# Mutating a minibinder against nicotinate-nucleotide adenylyltransferase

Target, nicotinate-nucleotide adenylyltransferase from Aeromonadaceae: MSRIAVMGSAFNPPSLGHKDVVEQALTQCDQVWLVPAFRHAWGKNMAPYEYRCQMVKLFTQDLADPRVSMHAIEHKIATDKPVYSFDLLEALQAQLRPEDQLFLVIGPDNAAAFDKFYRADDIRHRWQLLVVKERVSVRSTKIRAALQHHKPVSAMTTPGVAAFLATHPMYGEASS

Starting binder, 67 residues: QKPKILIIEIEVEDDDLSLEDALEDIAEFHRGNEIHKIDLGKVVIVIVILPDGDIVIYIINKRKKKQ

Here is the predicted structure of the unmutated complex.
Amino acid sequence: MSRIAVMGSAFNPPSLGHKDVVEQALTQCDQVWLVPAFRHAWGKNMAPYEYRCQMVKLFTQDLADPRVSMHAIEHKIATDKPVYSFDLLEALQAQLRPEDQLFLVIGPDNAAAFDKFYRADDIRHRWQLLVVKERVSVRSTKIRAALQHHKPVSAMTTPGVAAFLATHPMYGEASS
Amino acid sequence: QKPKILIIEIEVEDDDLSLEDALEDIAEFHRGNEIHKIDLGKVVIVIVILPDGDIVIYIINKRKKKQ
Repeated sequence: MSRIAVMGSAFNPPSLGHKDVVEQALTQCDQVWLVPAFRHAWGKNMAPYEYRCQMVKLFTQDLADPRVSMHAIEHKIATDKPVYSFDLLEALQAQLRPEDQLFLVIGPDNAAAFDKFYRADDIRHRWQLLVVKERVSVRSTKIRAALQHHKPVSAMTTPGVAAFLATHPMYGEASS
Repeated sequence: QKPKILIIEIEVEDDDLSLEDALEDIAEFHRGNEIHKIDLGKVVIVIVILPDGDIVIYIINKRKKKQ
């Protein structure tokens, strides 16, 4: 029986804030599954899904923890409809044994209001929430702002991700 | 008959990155939903329309970073 944290995020790009959330999840779970979001409501600043998946792969390699892995499944769910937390959890559970437990990683504000969200009762019946808090205030927005101002990002993400960002401009870094 | 409305209040620092962070958190959690943003200056309203027609309204209050 495994306790598996599901961390859905744009990873646009992965950051030290994401790393801290992984560390919080590992205090309560045996594994952390990183699930790159396929779509985003305001997707104007989003790198292509394939680039984000490659950055998550580099991010997991840098963490060097076999308990952490990428599960890029949303593109298979979202071919012609939105991906909601219930749909994601159901697709992931289908890959597991019935005795394995999924924990949906969620922030405190959304956790407090969770019972009003789509199929919340079904989710609470079958799965659990893992509430995390921000301990490391380094987010993707800070990295993108730094790239746009041609500032280094090595203190904000992992080495492989920083190297990838340095060689693949994707966030509007153009200036000559 | 009438949609249920949930109101969530959030406080952020009054700077561009703090607001952008809050907006990205909402967008990541509600990805796939119809979302509307109304910028009133010191307050930003985000309206999320759920699949069943229910509505989540985020009221994002900007506070001063210093005293």

The binder's first helix lay across the site, meeting target W42, S9, N110 and the stretch from R139 to R144. Its strands and loops reached target A113, K116, F117, Y118, Y84 and E74.

All structures and binding effects here were computed, not measured. Each trial mutated the template, meaning the best binder up to that point, and was compared with it.

## Trial 1: L6->V + L17->K + E20->Q + E24->M

Binder L6 touched target A113 and K116. The other mutated residues rested against target T141, with E20 and E24 also forming salt bridges to target R144. The mutations yielded a looser predicted binder, which could not be placed reliably. Removing both acids facing R144 while adding a lysine nearby probably spoiled the charge match.

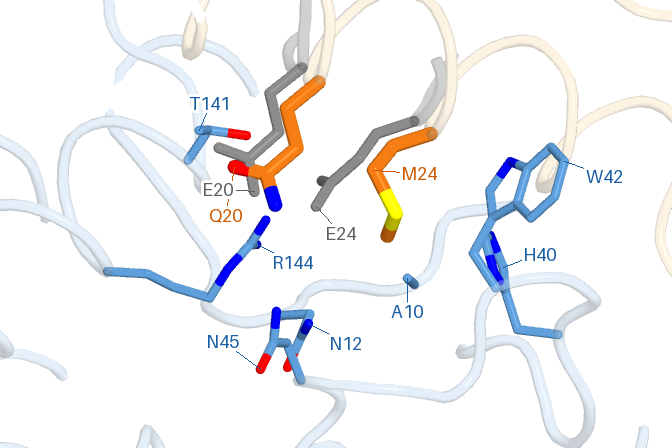
E24->M and E20->Q near target W42, T141 and R144, with old side chains gray, new ones orange and target residues blue. Only one of the repeated predictions is pictured each time, with dashes for its possible hydrogen bonds; the description keeps to bonds found in a majority of the models.

## Trial 2: L6->F + E28->D

Binder L6 lay against target A113 and K116, while helix residue E28 hydrogen-bonded to target S9 and the A10 backbone. Predicted affinity was maintained, and the template was kept. F6 touched only K116, and the shorter D28 hydrogen-bonded to target H40, perhaps trading one polar partner for another.

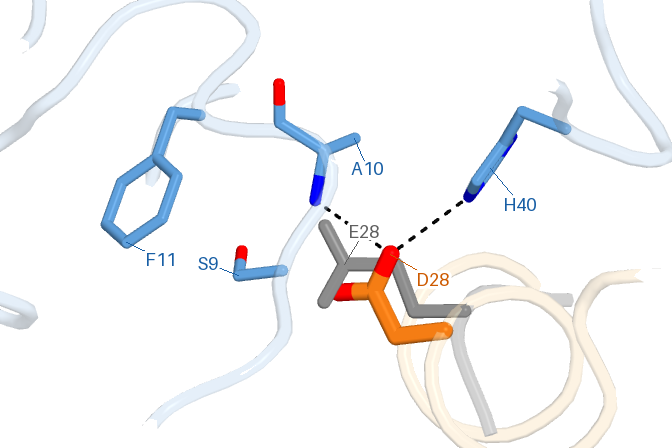
E28->D beside target S9, A10 and H40.

## Trial 3: E28->D + N33->I

Binder E28 engaged target S9 and A10, and loop residue N33 leaned on target Y84. When the pair was modeled, the complex was essentially unaffected, so neither mutation was kept. D28 only grazed its former partners, I33 stayed against Y84, and binder R31 gained a hydrogen bond to the target V83 backbone. The E28 hydrogen bonds appeared dispensable.

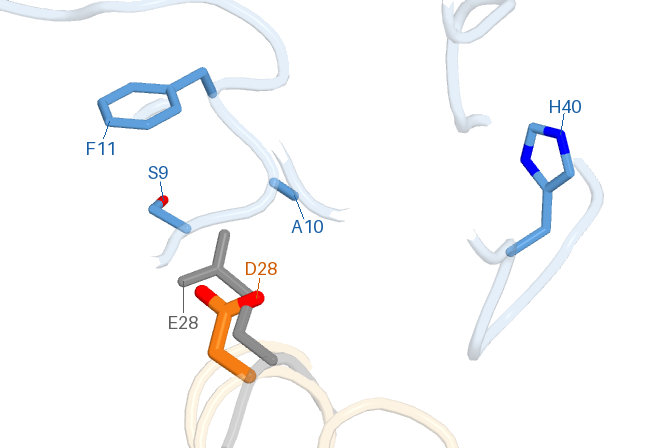
E28->D with target S9, A10, F11 and H40.

## Trial 4: F29->L + R31->W

Binder F29, on the helix, contacted target I106, N110 and F117, and loop residue R31 paired with target E74. These mutations lowered predicted affinity and left the binding position uncertain. Tryptophan cannot form the salt bridge to E74, a plausible cause, although L29 may have contributed.

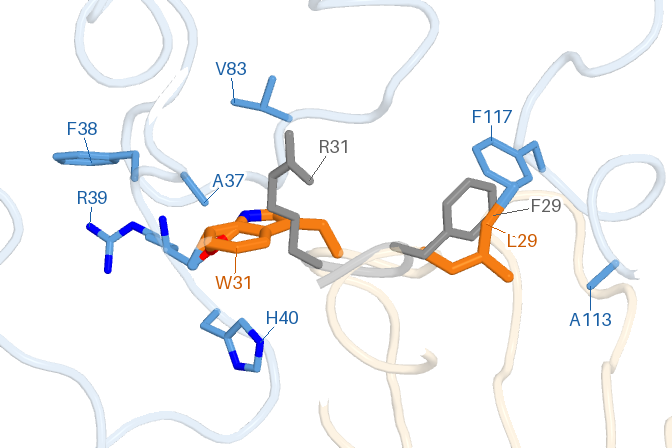
R31->W and F29->L among target A37, H40, V83 and F117.

## Trial 5: E20->A + L23->F + R31->V + I35->V

Binder E20 and R31 formed salt bridges with target R144 and E74, respectively. Helix residue L23 and strand residue I35 flanked target W42, with I35 also touching target A41. The variant produced looser predicted binding and no trustworthy docked structure. It removed charge pairs while reshaping the surface around W42, and either could have hurt.

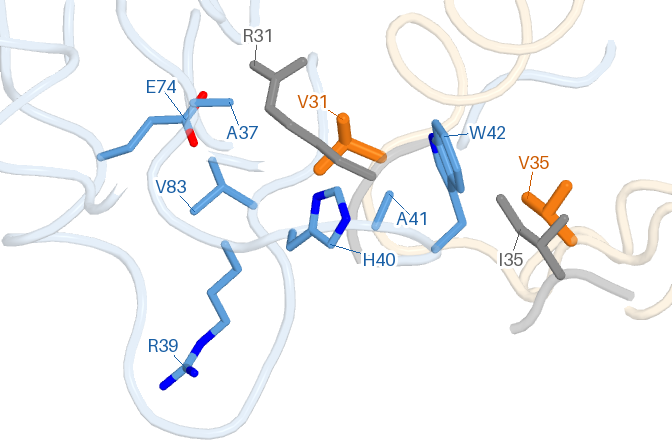
R31->V and I35->V near target A41, W42 and E74.

## Trial 6: D25->L + F29->H

Binder D25 paired with target R139, and F29 sat against target I106, N110 and F117. The result was a predicted affinity loss, with no dependable placement. Leucine gave up a salt bridge and histidine brought polarity to a largely nonpolar patch, both likely costs.

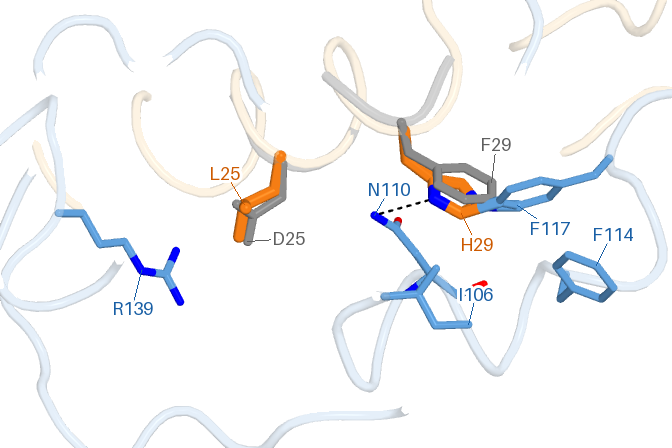
F29->H and D25->L beside target I106, N110, F117 and R139.

## Trial 7: L6->S + E11->D + F29->V

Binder L6 contacted target A113 and K116, F29 met target I106, N110 and F117, and strand residue E11 had no consistent partner. This set yielded a tighter predicted binder and became the template.

S6 retained K116, V29 retained N110 and F117, and D11 stayed out of contact. Binder R31 now reached target Y84 and binder L50 reached target Y118, while binder E24 left target T141. Smaller side chains may have let the binder settle differently, though no single mutation could be credited.

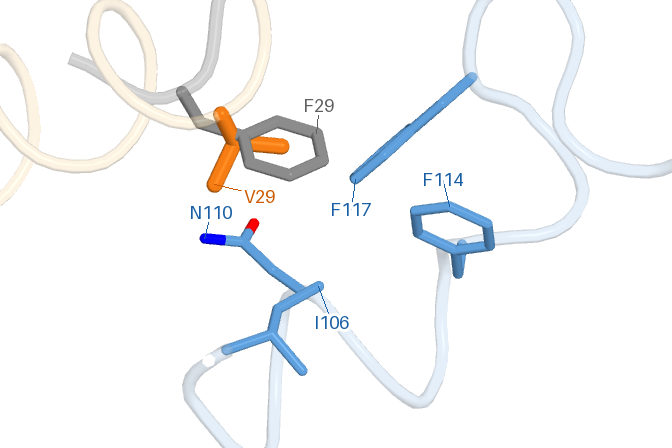
F29->V facing target I106, N110, F114 and F117.

## Trial 8: E24->Y + H30->W + R31->I

Binder E24 paired with target R144, and loop residue H30 touched target F117. Binder R31 lay along target G8, Y84 and S85 and paired with E74. Predicted affinity decreased sharply, and the model found no convincing arrangement. Replacing both charged residues and adding bulk to the loop probably outweighed any new hydrophobic contact.

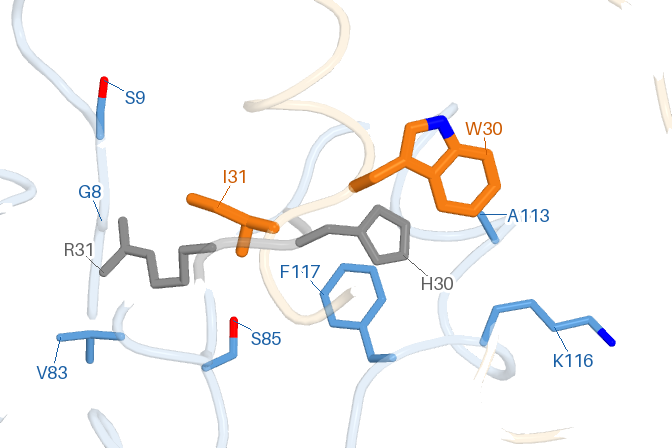
R31->I and H30->W near target G8, V83, S85 and F117.

## Trial 9: I10->R + N33->A

Binder I10, on the first strand, made no lasting target contact, and N33 touched target Y84. The modeled complex was stabilized, and both mutations entered the template.

R10 lay against target D109 and hydrogen-bonded to its backbone and to target N110, while A33 kept Y84. Binder R31 gained a hydrogen bond to the target V83 backbone, and binder D21 lost a salt bridge to target R139. Arginine's reach to new polar partners was the likeliest benefit, although it was not tested alone.

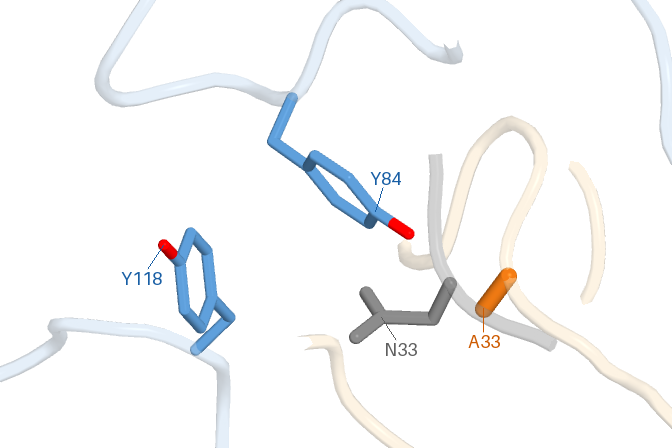
N33->A beside target Y84 and Y118.

## Trial 10: D21->H + H30->F

Binder D21, on the helix, touched target R139 and hydrogen-bonded to target T141, while H30 rested on target F117. The mutations lowered predicted affinity greatly.

Both new residues kept those partners, and H21 added a backbone hydrogen bond to R139. Binder R10 exchanged its hydrogen bond to target N110 for a salt bridge with target D109, an acid that binder D25 now approached too. That repulsion and the loss of an acid near R139 may have mattered, but the contacts did not explain so large a drop.

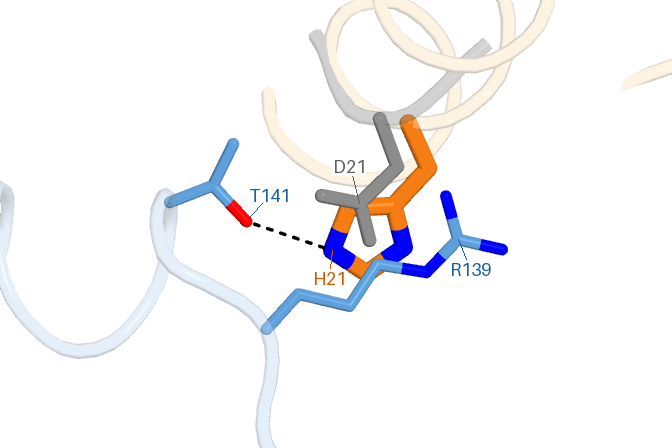
D21->H next to target R139 and T141.

## Trial 11: L17->E + E24->D

Binder L17 and E24 both touched target T141, and E24 paired with target R144. The variant produced equivalent predicted binding and was not adopted. E17 shifted to target K142, while D24 left T141 but preserved the salt bridge. Charge seemed to matter more than length at position 24.

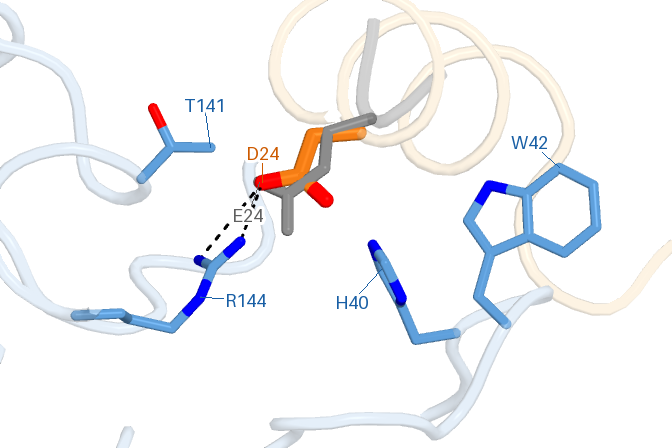
E24->D with target H40, W42, T141 and R144.

## Trial 12: R10->V + L23->Y

Binder R10 hydrogen-bonded to target D109 and N110, and L23 held target W42 through packing and a backbone hydrogen bond. Predicted affinity fell. Y23 preserved both interactions with W42, whereas V10 lost touch with the target. This pointed to the missing arginine, without excluding a cost from tyrosine.

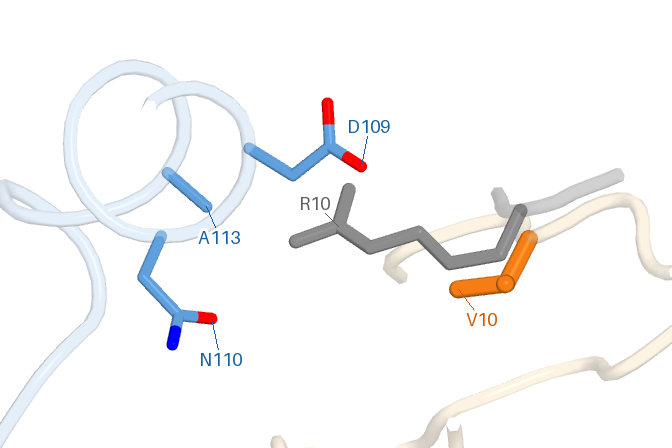
R10->V opposite target D109, N110 and A113.

## Trial 13: L23->K + E24->D + A27->M + K62->R

Binder L23 and A27 lay against target W42, with A27 also touching target H40. Binder E24 met target T141 and R144, while strand residue K62 had no regular partner. The combination yielded a tighter predicted binder and became the template.

K23 stayed against W42 without the backbone hydrogen bond, D24 kept the R144 salt bridge, and R62 remained out of contact. M27 plausibly covered H40 and W42 more fully than alanine. Binder H30 also moved from target F117 to hydrogen-bond with target Y84, so the gain could have had several sources. It came despite binder D25 lying near the similarly charged target D109.

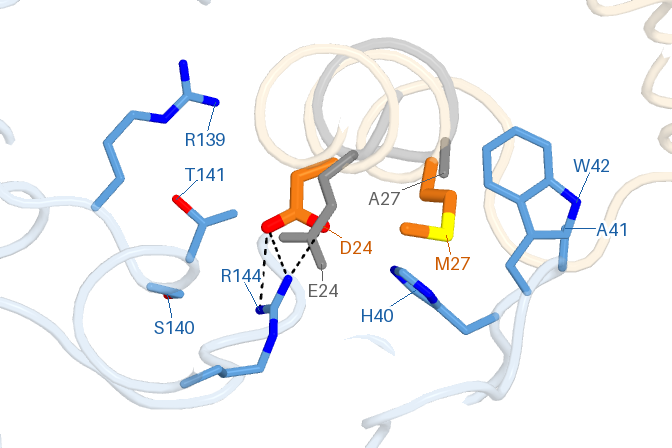
E24->D and A27->M near target H40, W42, T141 and R144.

## Trial 14: D21->L + K23->S + G32->Q

Binder D21 paired with target R139 and hydrogen-bonded to target T141, and K23 lay on target W42. Loop residue G32 only brushed target R39, H40, A41 and P82. Predicted affinity decreased steeply, with no credible binding geometry. Leucine removed polar anchoring, serine offered W42 less surface, and glutamine may have crowded the loop; their effects could not be separated.

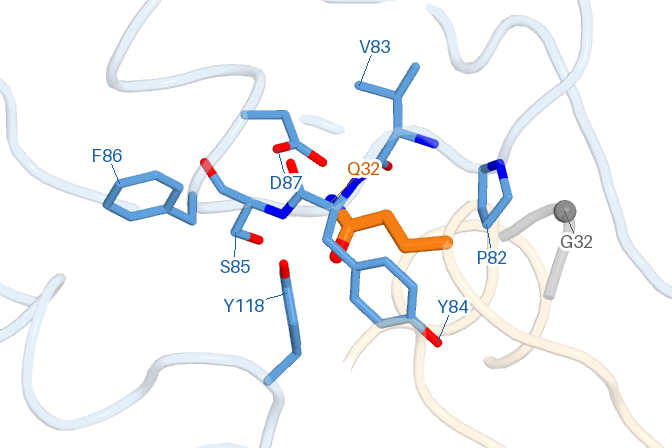
G32->Q near target P82, V83 and Y84, with the variant superimposed on the template's pose.

## Trial 15: S6->Y + V56->Q

Binder S6 touched target K116, which strand residue V56 only skimmed. The modeled complex was strongly destabilized. Both new side chains contacted K116, and Q56 hydrogen-bonded to its backbone, while binder R31 lost packing against target E74.

The contacts left the size of the loss unexplained. Phenylalanine had been tolerated at position 6 in an earlier template, so bulk there was not an obvious cause. Glutamine may have suited position 56 poorly.

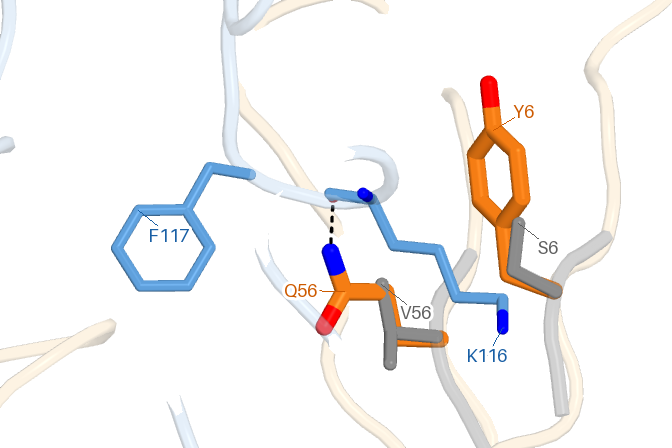
V56->Q and S6->Y beside target K116 and F117.

## Trial 16: S6->T + I8->N + R10->A + R31->Q

On the binder's first strand, S6 touched target K116, I8 met target A113, K116 and F117, and R10 hydrogen-bonded to target D109 and N110. Binder R31 contacted target A37 and E74. These mutations lowered predicted affinity markedly and left the complex poorly defined. Losing both arginines along with the hydrophobic I8 probably loosened separate parts of the interface at once.

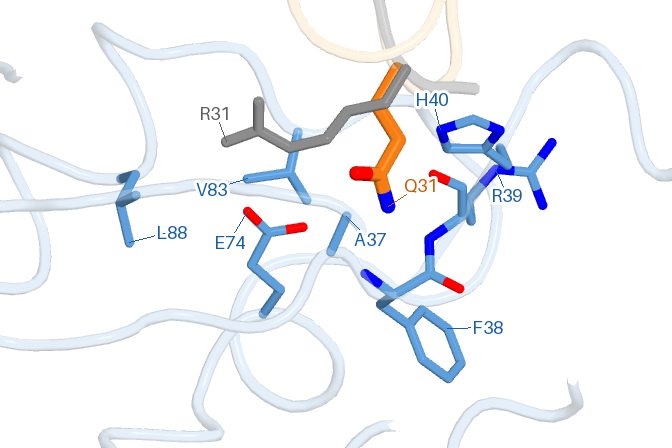
R31->Q near target A37, E74 and L88, with the variant overlaid on the template's pose.

## Trial 17: M27->G + R31->K

Binder M27 covered target H40 and W42, while R31 lay against target A37 and E74 and formed a salt bridge with the latter. The pair produced much looser predicted binding.

K31 kept A37 and the salt bridge, but G27 hardly reached W42. Binder I7 and R10 lost hydrogen bonds to the target backbone, and binder I8 left target F117. Glycine, which removes packing surface and tends to weaken helices, was the likelier cause, though lysine was not cleared.

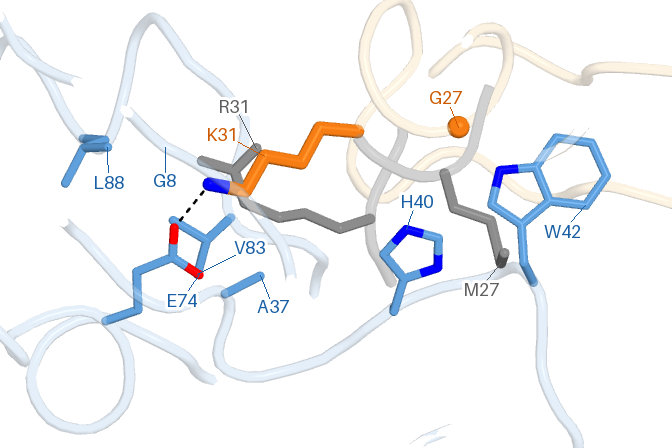
R31->K and M27->G among target A37, H40, W42 and E74.

## The final design

The best binder came from trial 13 and carried L6->S + I10->R + E11->D + L23->K + E24->D + A27->M + F29->V + N33->A + K62->R. It was predicted to bind far better than the start, with a confidently modeled interface.

Final sequence: QKPKISIIERDVEDDDLSLEDAKDDIMEVHRGAEIHKIDLGKVVIVIVILPDGDIVIYIINRRKKKQ

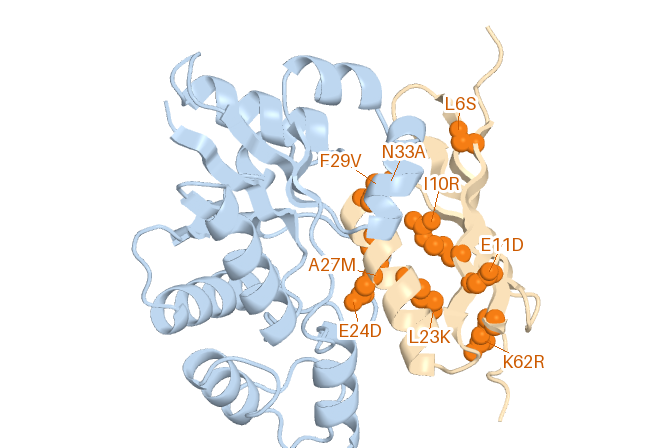
The whole final complex, with the target pale blue, the binder pale orange and side chains that differ from the start as orange spheres.

## What this target wants from a binder

The predictions favored acids at binder positions 21, 24 and 25, facing target R139, T141 and R144, with either aspartate or glutamate serving at 24. They favored arginine at binder 10, reaching target D109 and N110, and at binder 31, paired with target E74.

Nonpolar contacts completed the modeled interface. Binder M27, K23, I35, K37 and V46 surrounded target W42, binder I8 and the compact V29 met target F117, and binder L50 and P51 lay against target Y84 and Y118. Binder positions 28 and 33 tolerated change.

The predictions disfavored neutralizing the acids at binder 20, 21, 24 or 25, replacing either interface arginine, putting glycine at 27, or exchanging H30 for a larger aromatic. They also went against the pair S6->Y + V56->Q, despite its added contacts. Every trial combined mutations, so these preferences remain inferences for any single position.